The site on this DUF2267 domain-containing protein from Aquificota poses a problem of mixed chemistry. Aromatic and aliphatic side chains, mostly on helices, lie beside lysines and a loop containing aspartates and a proline, so a binder has to cover nonpolar surface while accommodating nearby charges.

Target sequence: MGTMALFDEWYQKGHQIVHEVMKELGIEDEHKAFRLLRAVLQTLRDRLPASEGKDFAAQLPMVLKAVWCDGWDPTRVPDKSIKHKQDFLERVMNHPGLRRPADIESLEDAERVVTAVFRVLKRHISYGEIKDVLSELPEDIREMLENA

Starting design, a 94-residue helical minibinder: DDDDDDDDERRLRRLLERFERLVDAALDALVEAVEAGSPSFRRFGDLLDELARNAQDIDGELRKQGTSELVEEVARILRIFSDMFRALLAALRR

Structure prediction before any mutation:
């Protein structure tokens, strides 16, 4: 019993972020919130240079750090086919982990999801690291995330 | 008694904190090796060996303390990192 409290810290931090995403989006399905969070994290991961992605992941709780690293190939990032805001949003809404079309039904929904998720992440990641991440992104993607 | 429970809790916390540090160190080593151009994955590989030993220690501690409810969740996280890093190392040593 008492020893389980130590693992609660790992899961509480990850669970807290998922719960905040649920609140930001007004959804009650925790599994859906996790799928959306994963889609945004993995799209961002693929557009960041490997060194910046590593630094960002270092600030994630262990469950989400595992999400960041799952399927990550640091020799193939940044994926420069993600050039504009629409490319980023399409990658999120077409993420293979989503239940399509129900999880995200439009680019408009995708933008709401991305901005909500990043707003939550800003509360948990240091300002310096957020600034570093934003500096690596194309201007219109950066502006969308800055205004989140 | 109370001291024994506190020692067990401190030991498990140390093991979990070490696992966290080892994952971050492994990610550092991985990125450094990838960016080197002529990469050596020896440091990354050594860190994966330490991760495996640390994971065994965590598993043993959990079984000793009878915390079976979280064992599956811990095992999942440890397995995700272990499998992912091992597969990546094998591919990169190509």
């Amino acid at each position: 019993m008492g020893t389980m409290a130590l693992f609660d810290e790992w899961y509480q931090k990850g669970h807290q972020i998922v719960h905040e995403v649920m609140k930001e989006l007004g959804i009650e399905d925790e599994h859906k919130a996790f799928r959306l969070l994963r889609a945004v994290l993995q799209t961002l991961r693929d557009r960041l240079p490997a060194s910046e992605g590593k630094d960002f992941a270092a600030q994630l709780p262990m469950v989400l750090k595992a999400v960041w690293c799952d399927g990550w190939d640091p020799t193939r990032v940044p994926d420069k086919s993600i050039k504009h805001k629409q490319d980023f949003l399409e990658r999120v809404m077409n993420h293979p982990g989503l239940r399509r079309p129900a999880d995200i039904e439009s680019l408009e929904d995708a933008e709401r999801v991305v901005t909500a998720v990043f707003r939550v992440l800003k509360r948990h990641i240091s300002y310096g690291e957020i600034k570093d991440v934003l500096s690596e992104l194309p201007e219109d993607i950066r502006e969308m995330l800055e205004n989140a | 008694d109370d001291d024994d429970d506190d020692d067990d809790e401190r030991r498990l916390r140390r093991l979990l904190e070490r696992f966290e540090r080892l994952v971050d160190a492994a990610l550092d080593a991985l990125v450094e090796a990838v960016e080197a151009g002529s990469p050596s994955f020896r440091r990354f590989g050594d860190l994966l060996d330490e991760l495996a030993r640390n994971a065994q220690d965590i598993d043993g501690e959990l079984r000793k303390q009878g915390t079976s409810e979280l064992v599956e969740e811990v095992a999942r996280i440890l397995r995700i990192f272990s499998d992912m890093f091992r597969a990546l190392l094998a591919a990169l040593r190509r």

All structures and effects on binding described here were computed, and none was measured. Each step made several changes to the binder and was compared with the reference, the best design up to that point, initially the starting design.

## Step 1: positions 34 and 77

V34->S replaced a valine lying against the target's P74 and T75, and I77->R an isoleucine against its W10 and V63. Predicted association was strongly disfavored relative to the reference. No reliable pose emerged, but putting a charge against nonpolar W10 and V63 was plausibly costly.

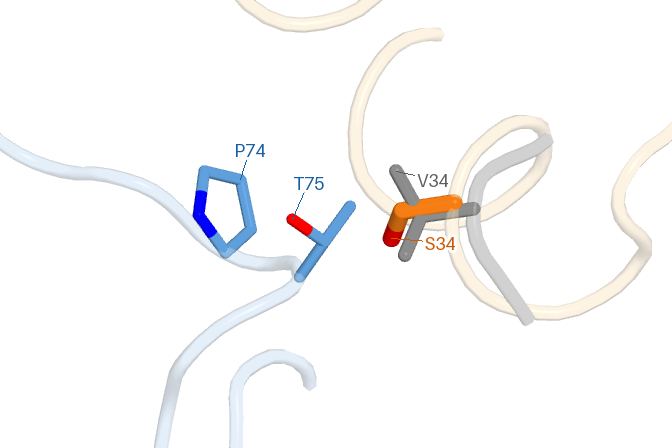
V34->S beside the target's P74 and T75, with the old side chain gray, the new one orange and target residues blue. Throughout, dashed lines are the polar contacts of just the one model drawn; the text goes by what most predictions agree on, which may be fewer bonds.

## Step 2: positions 30, 70 and 81

L30->F, L70->F and F81->E altered residues touching, respectively, the target's P74, its M4 and F7, and its M62, K65 and A66. This binder was predicted to bind much less tightly. Its placement was uncertain, though swapping a central aromatic ring for a carboxylate seemed the likeliest cause.

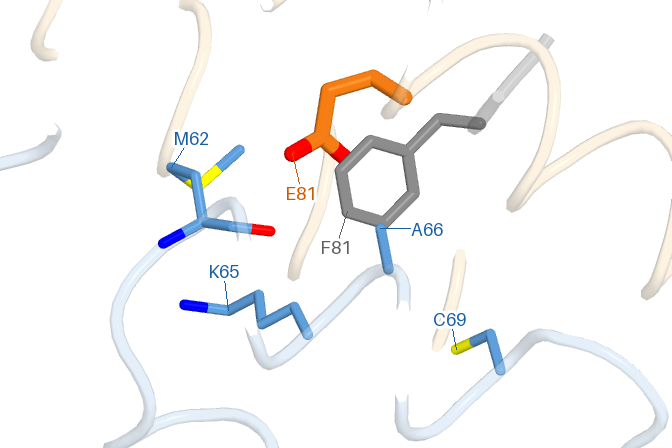
F81->E with the target's M62, K65, A66 and C69.

## Step 3: positions 16, 19 and 62

L16->D and F19->W came with L62->G. On the target, the old residues had together covered L6, F7, W10 and M62. In the model, the changes greatly disfavored complex formation, leaving no dependable pose. Aspartate and glycine both remove nonpolar surface and favor helices less than leucine, so either could have contributed.

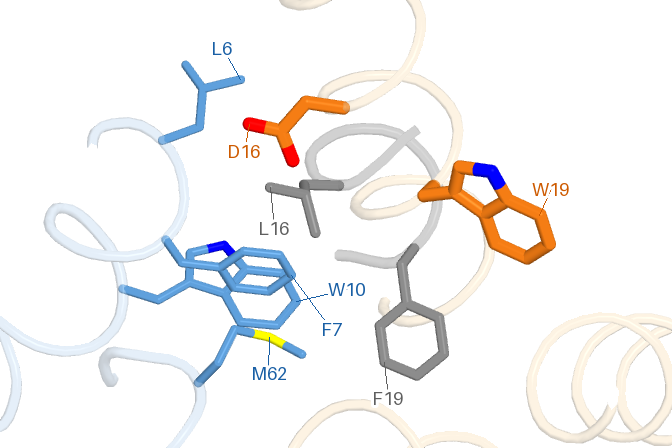
L16->D and F19->W, laid onto the earlier design's pose, with the target's L6, F7, W10 and M62.

## Step 4: positions 31, 67 and 81

V31->Q altered a contact with the target's A50, S51 and K54, and F81->L one with its M62, K65 and A66. T67->L changed a loop residue with no stable partner. The predicted interaction was neither stronger nor weaker, and the reference stayed. Q31 gave up A50 but hydrogen-bonded to K54, L67 grazed the target's T3, and L81 kept M62 and A66. Gains and losses may have balanced.

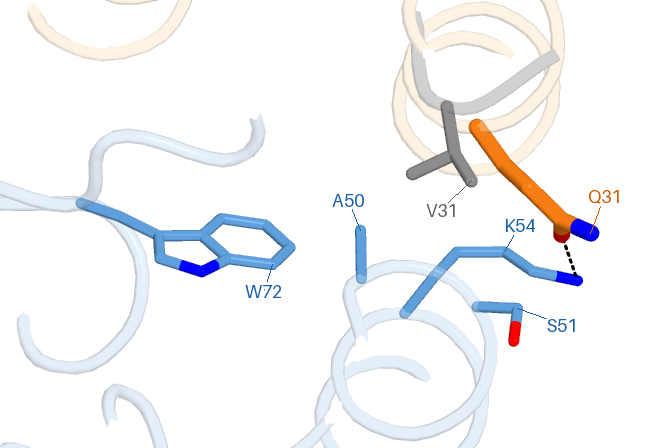
V31->Q with the target's A50, S51, K54 and W72.

## Step 5: positions 16, 27 and 81

F81->L returned with L16->I and L27->N. L16 had touched the target's L6, F7 and W10, and L27 its K54, C69 and W72. Computed association was heavily disfavored. I16 kept its partners, whereas N27 only brushed its own. Since L81 had been tolerated in step 4, lost nonpolar contact at 27 was the leading suspect.

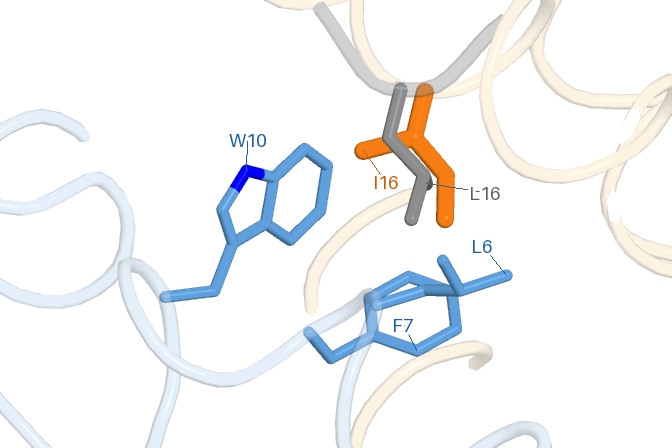
L16->I with the target's L6, F7 and W10.

## Step 6: positions 19, 24 and 30

F19->L, D24->N and L30->F replaced a ring against the target's W10 and M62, a salt bridge to its K65, and a leucine on its P74. The binder was expected to bind less tightly. L19 lost W10, while N24 hydrogen-bonded to K65 and touched the target's A58. F30 added the target's T75, apparently too little to offset the lost ring and charge pair.

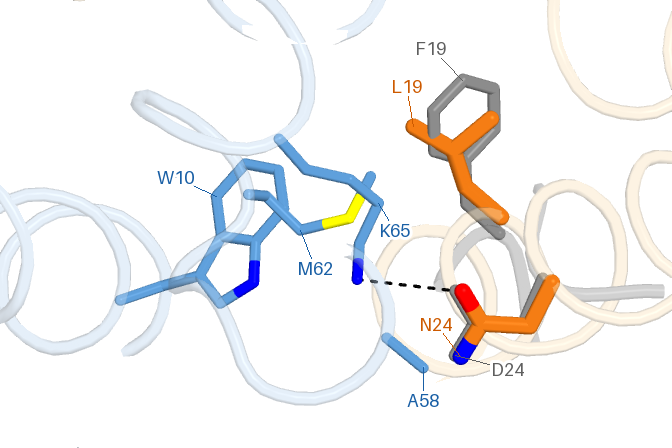
F19->L and D24->N with the target's W10, A58, M62 and K65.

## Step 7: positions 13, 20 and 81

R13->E and E20->K reversed charges beside the target's L6 and M62, respectively, while F81->W enlarged the ring on its M62, K65 and A66. Modelled complex formation was essentially unaffected, and nothing was kept. The old contacts survived, with K20 also reaching the target's W10 and W81 its C69. Positions 13 and 20 probably made contact through their aliphatic stems, which either charge can supply.

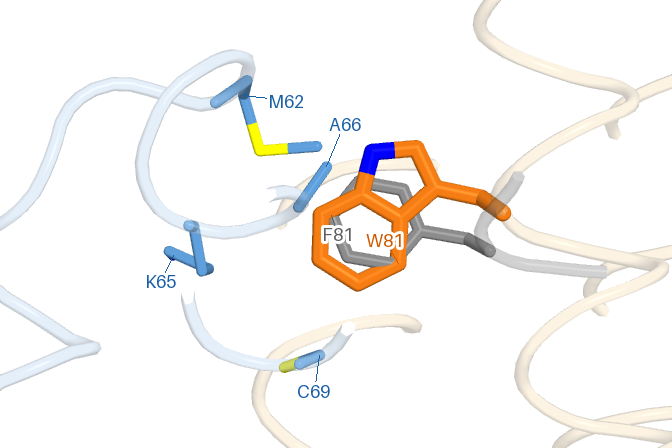
F81->W with the target's M62, K65, A66 and C69.

## Step 8: positions 9, 19 and 35

E9->P changed a residue without a lasting contact, F19->L the ring on the target's W10 and M62, and E35->D a residue grazing its S51. The predicted interaction became much weaker. L19 kept both partners this time, but the binder's L16 lost the target's L6, and its L62 lost F7. Proline may have distorted the first helix, although losing the ring could also have mattered.

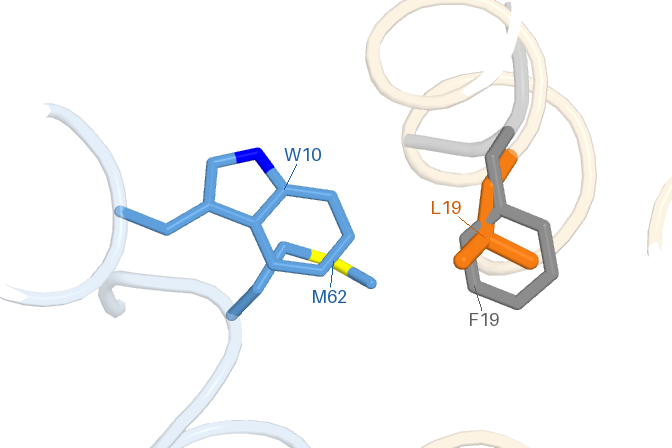
F19->L with the target's W10 and M62.

## Step 9: positions 19 and 24

F19->I and D24->N again altered the contacts with the target's W10, M62 and K65. Association was predicted to be strongly disfavored. I19 held only W10, and N24 behaved as in step 6. The larger penalty here suggested that a short, branched side chain fitted position 19 poorly, though the lost salt bridge may have shared the blame.

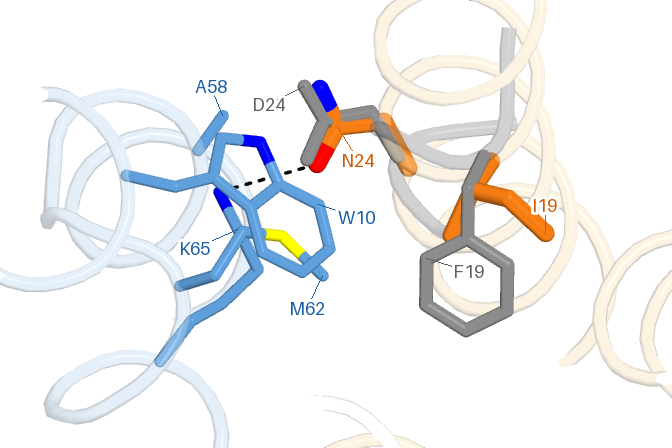
D24->N and F19->I with the target's W10, A58, M62 and K65.

## Step 10: positions 20, 28 and 31

E20->R changed a neighbor of the target's M62, D28->N a salt bridge to its K54, and V31->L a contact with its A50, S51 and K54. The binder was computed to bind far less tightly. R20 and L31 kept their partners, and N28 hydrogen-bonded to K54. Contacts with the target's T3, L6 and P74 were lost at both ends of the site, hinting that the bulkier L31 had shifted the helix.

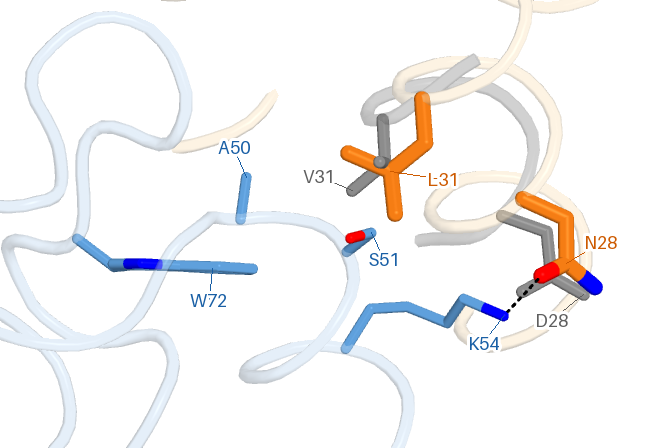
V31->L and D28->N with the target's A50, S51, K54 and W72.

## Step 11: positions 34 and 77

V34->Y and I77->W put aromatics where compact residues had met the target's P74 and T75 and its W10 and V63. The model strongly disfavored complex formation and found no trustworthy pose. Crowding at either position was a possible explanation.

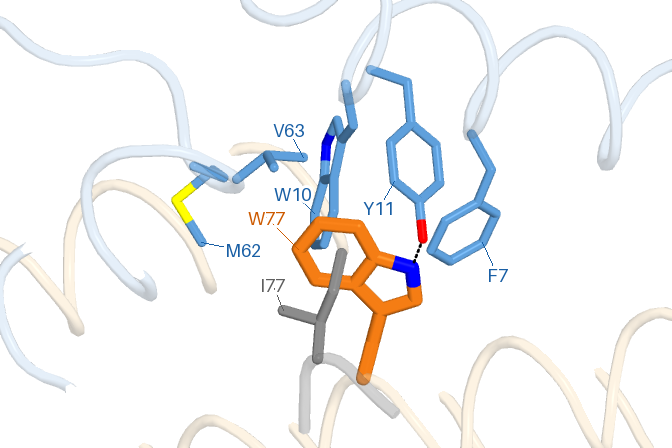
I77->W with the target's F7, W10, Y11, M62 and V63.

## Step 12: positions 70 and 84

L70->N replaced a leucine on the target's M4 and F7, and M84->F a methionine on its C69 and D70. The predicted interaction became much stronger, and this design became the reference. N70 lay against the target's F7 and Y11, F84 against its C69 and W72, and the binder's I80 gained the target's A66. A rigid ring beside W72 offered an attractive explanation, but neither change was tested alone.

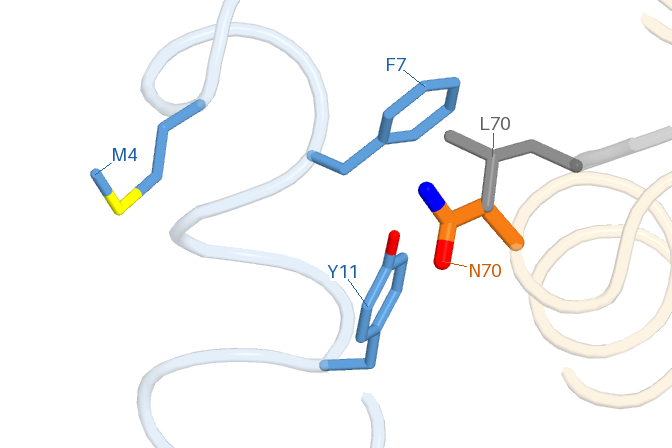
L70->N with the target's M4, F7 and Y11.

## Step 13: positions 20, 28 and 35

E20->R replaced an acid touching the target's M62 and close to its like-charged E9. D28->V removed the salt bridge to its K54, and E35->T a hydrogen bond to its S51. Predicted association was on par with the reference, which stayed. R20 kept M62, V28 still touched K54, and T35 had no steady partner. Either the polar bonds were worth little, or relieved repulsion offset their loss.

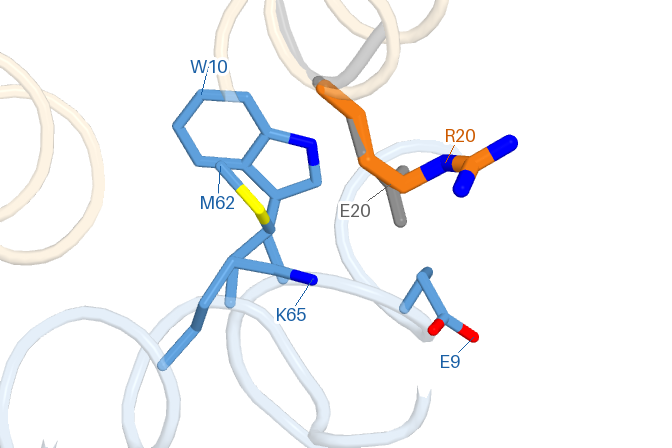
E20->R with the target's E9, W10, M62 and K65.

## Step 14: positions 19, 27 and 35

F19->Y, L27->F and E35->D altered residues contacting the target's W10 and M62, its K54 and C69, and its S51. The binder was expected to bind about as tightly as the reference and was not adopted. Y19 kept both partners, F27 added the target's K65, and D35 touched S51 without the hydrogen bond. Retaining a ring at 19 and nonpolar bulk at 27 probably preserved the fit.

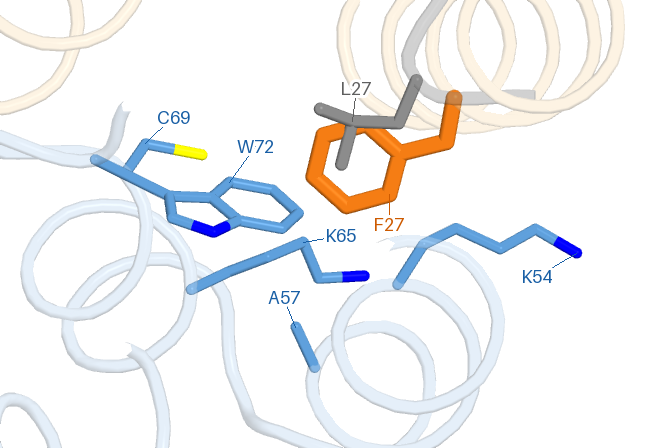
L27->F with the target's K54, A57, K65, C69 and W72.

## Step 15: positions 19, 81 and 84

F19->M, F81->Y and F84->E changed rings resting on the target's W10 and M62, its M62, K65, A66 and C69, and its C69 and W72. Complex formation was disfavored in the model. M19 lost M62, and Y81 lost C69 while hydrogen-bonding to the backbone of M62 and A66. E84 gave up its packing and sat near the target's D70, where repulsion was likely.

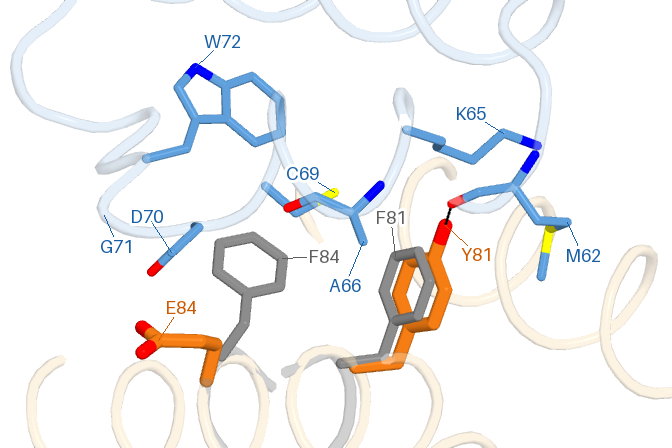
F81->Y and F84->E with the target's M62, K65, A66, C69, D70, G71 and W72.

## Step 16: positions 27, 65 and 78

L27->V shortened a residue on the target's K54 and C69, Q65->M replaced one with no steady contact, and L78->K one on its W10. The computed interaction was about equally strong, so the reference stood. V27 traded C69 for the target's W72, M65 reached its F7, and K78 scarcely met W10. Valine apparently kept position 27 sufficiently nonpolar.

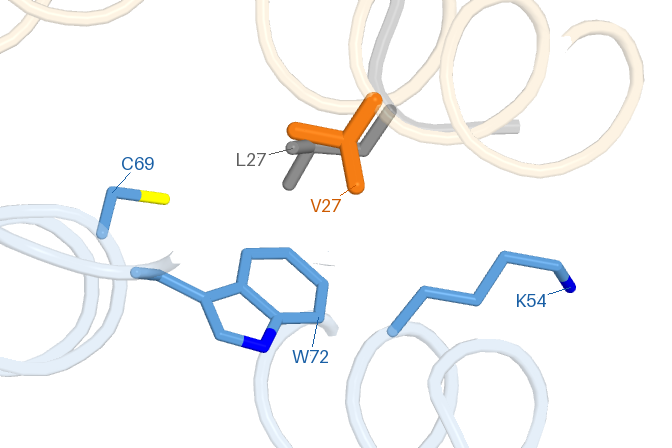
L27->V with the target's K54, C69 and W72.

## Step 17: positions 27 and 81

L27->Q and F81->Y added polar groups where leucine had met the target's K54 and C69, and phenylalanine its M62, K65, A66 and C69. Predicted association was strongly disfavored. Q27 retained only K54. Y81 kept its partners and repeated the backbone hydrogen bonds, but the binder's F19 and L78 lost the target's W10. The result echoed the polar change at 27 in step 5, though the tyrosine hydroxyl may also have displaced the binder.

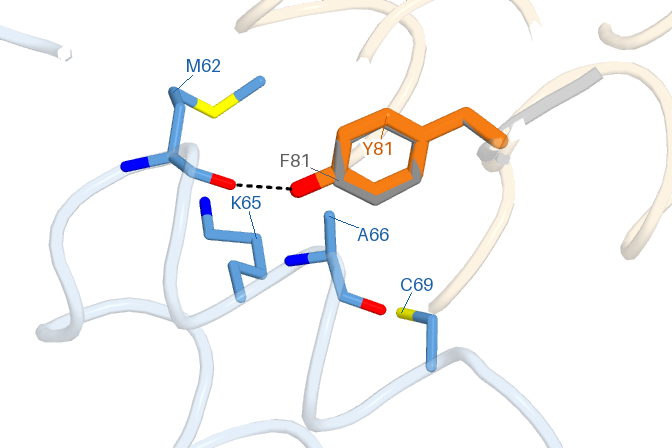
F81->Y with the target's M62, K65, A66 and C69.

## Step 18: positions 34, 73 and 91

V34->I enlarged a residue on the target's T75, E73->F replaced one skimming its Y11, and A91->K one with no stable contact. This binder was predicted to bind more tightly and became the reference. I34 covered the target's P74 and T75, and F73 its W10, Y11 and V63. K91 formed a salt bridge with the target's D73 and a hydrogen bond to T75. Each could have helped by extending an edge of the interface.

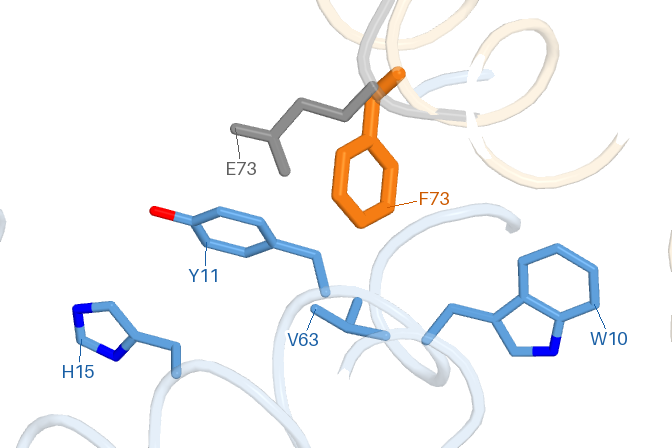
E73->F with the target's W10, Y11, H15 and V63.

## What the predictions favor

The best design came from step 18 and carried V34->I, L70->N, E73->F, M84->F and A91->K. It had a confidently modelled interface and was predicted to bind far better than the start.

Final sequence: DDDDDDDDERRLRRLLERFERLVDAALDALVEAIEAGSPSFRRFGDLLDELARNAQDIDGELRKQGTSENVEFVARILRIFSDFFRALLAKLRR

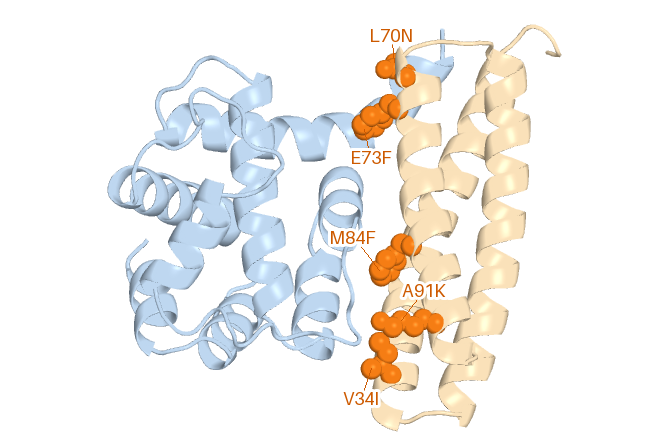
The final complex, with the target pale blue, the binder pale orange and side chains that differ from the start as orange spheres.

Because changes always came in groups, these preferences are inferences. The predictions favored nonpolar cover of the target's F7, W10, Y11, M62 and V63, supplied by binder L16, compact I77 and rings at 19 and 73. Along the target's A66, C69 and W72, they favored F81 and F84, with L or W tolerated at 81 and L, V or F at 27. Near the target's P74 and T75, valine or isoleucine suited position 34.

Among polar contacts, the favored design paired binder D24 with the target's K65 and K91 with its D73. The charges at binder positions 13, 20 and 28 appeared more negotiable.

Changes to avoid, each seen only in disfavored combinations, were acids at 16, 81 or 84, amides at 24 or 27, aliphatic replacements at 19, and arginine or tryptophan at 77. The same caution applied to proline at 9, leucine at 31, and tyrosine at 81, despite its added hydrogen bonds.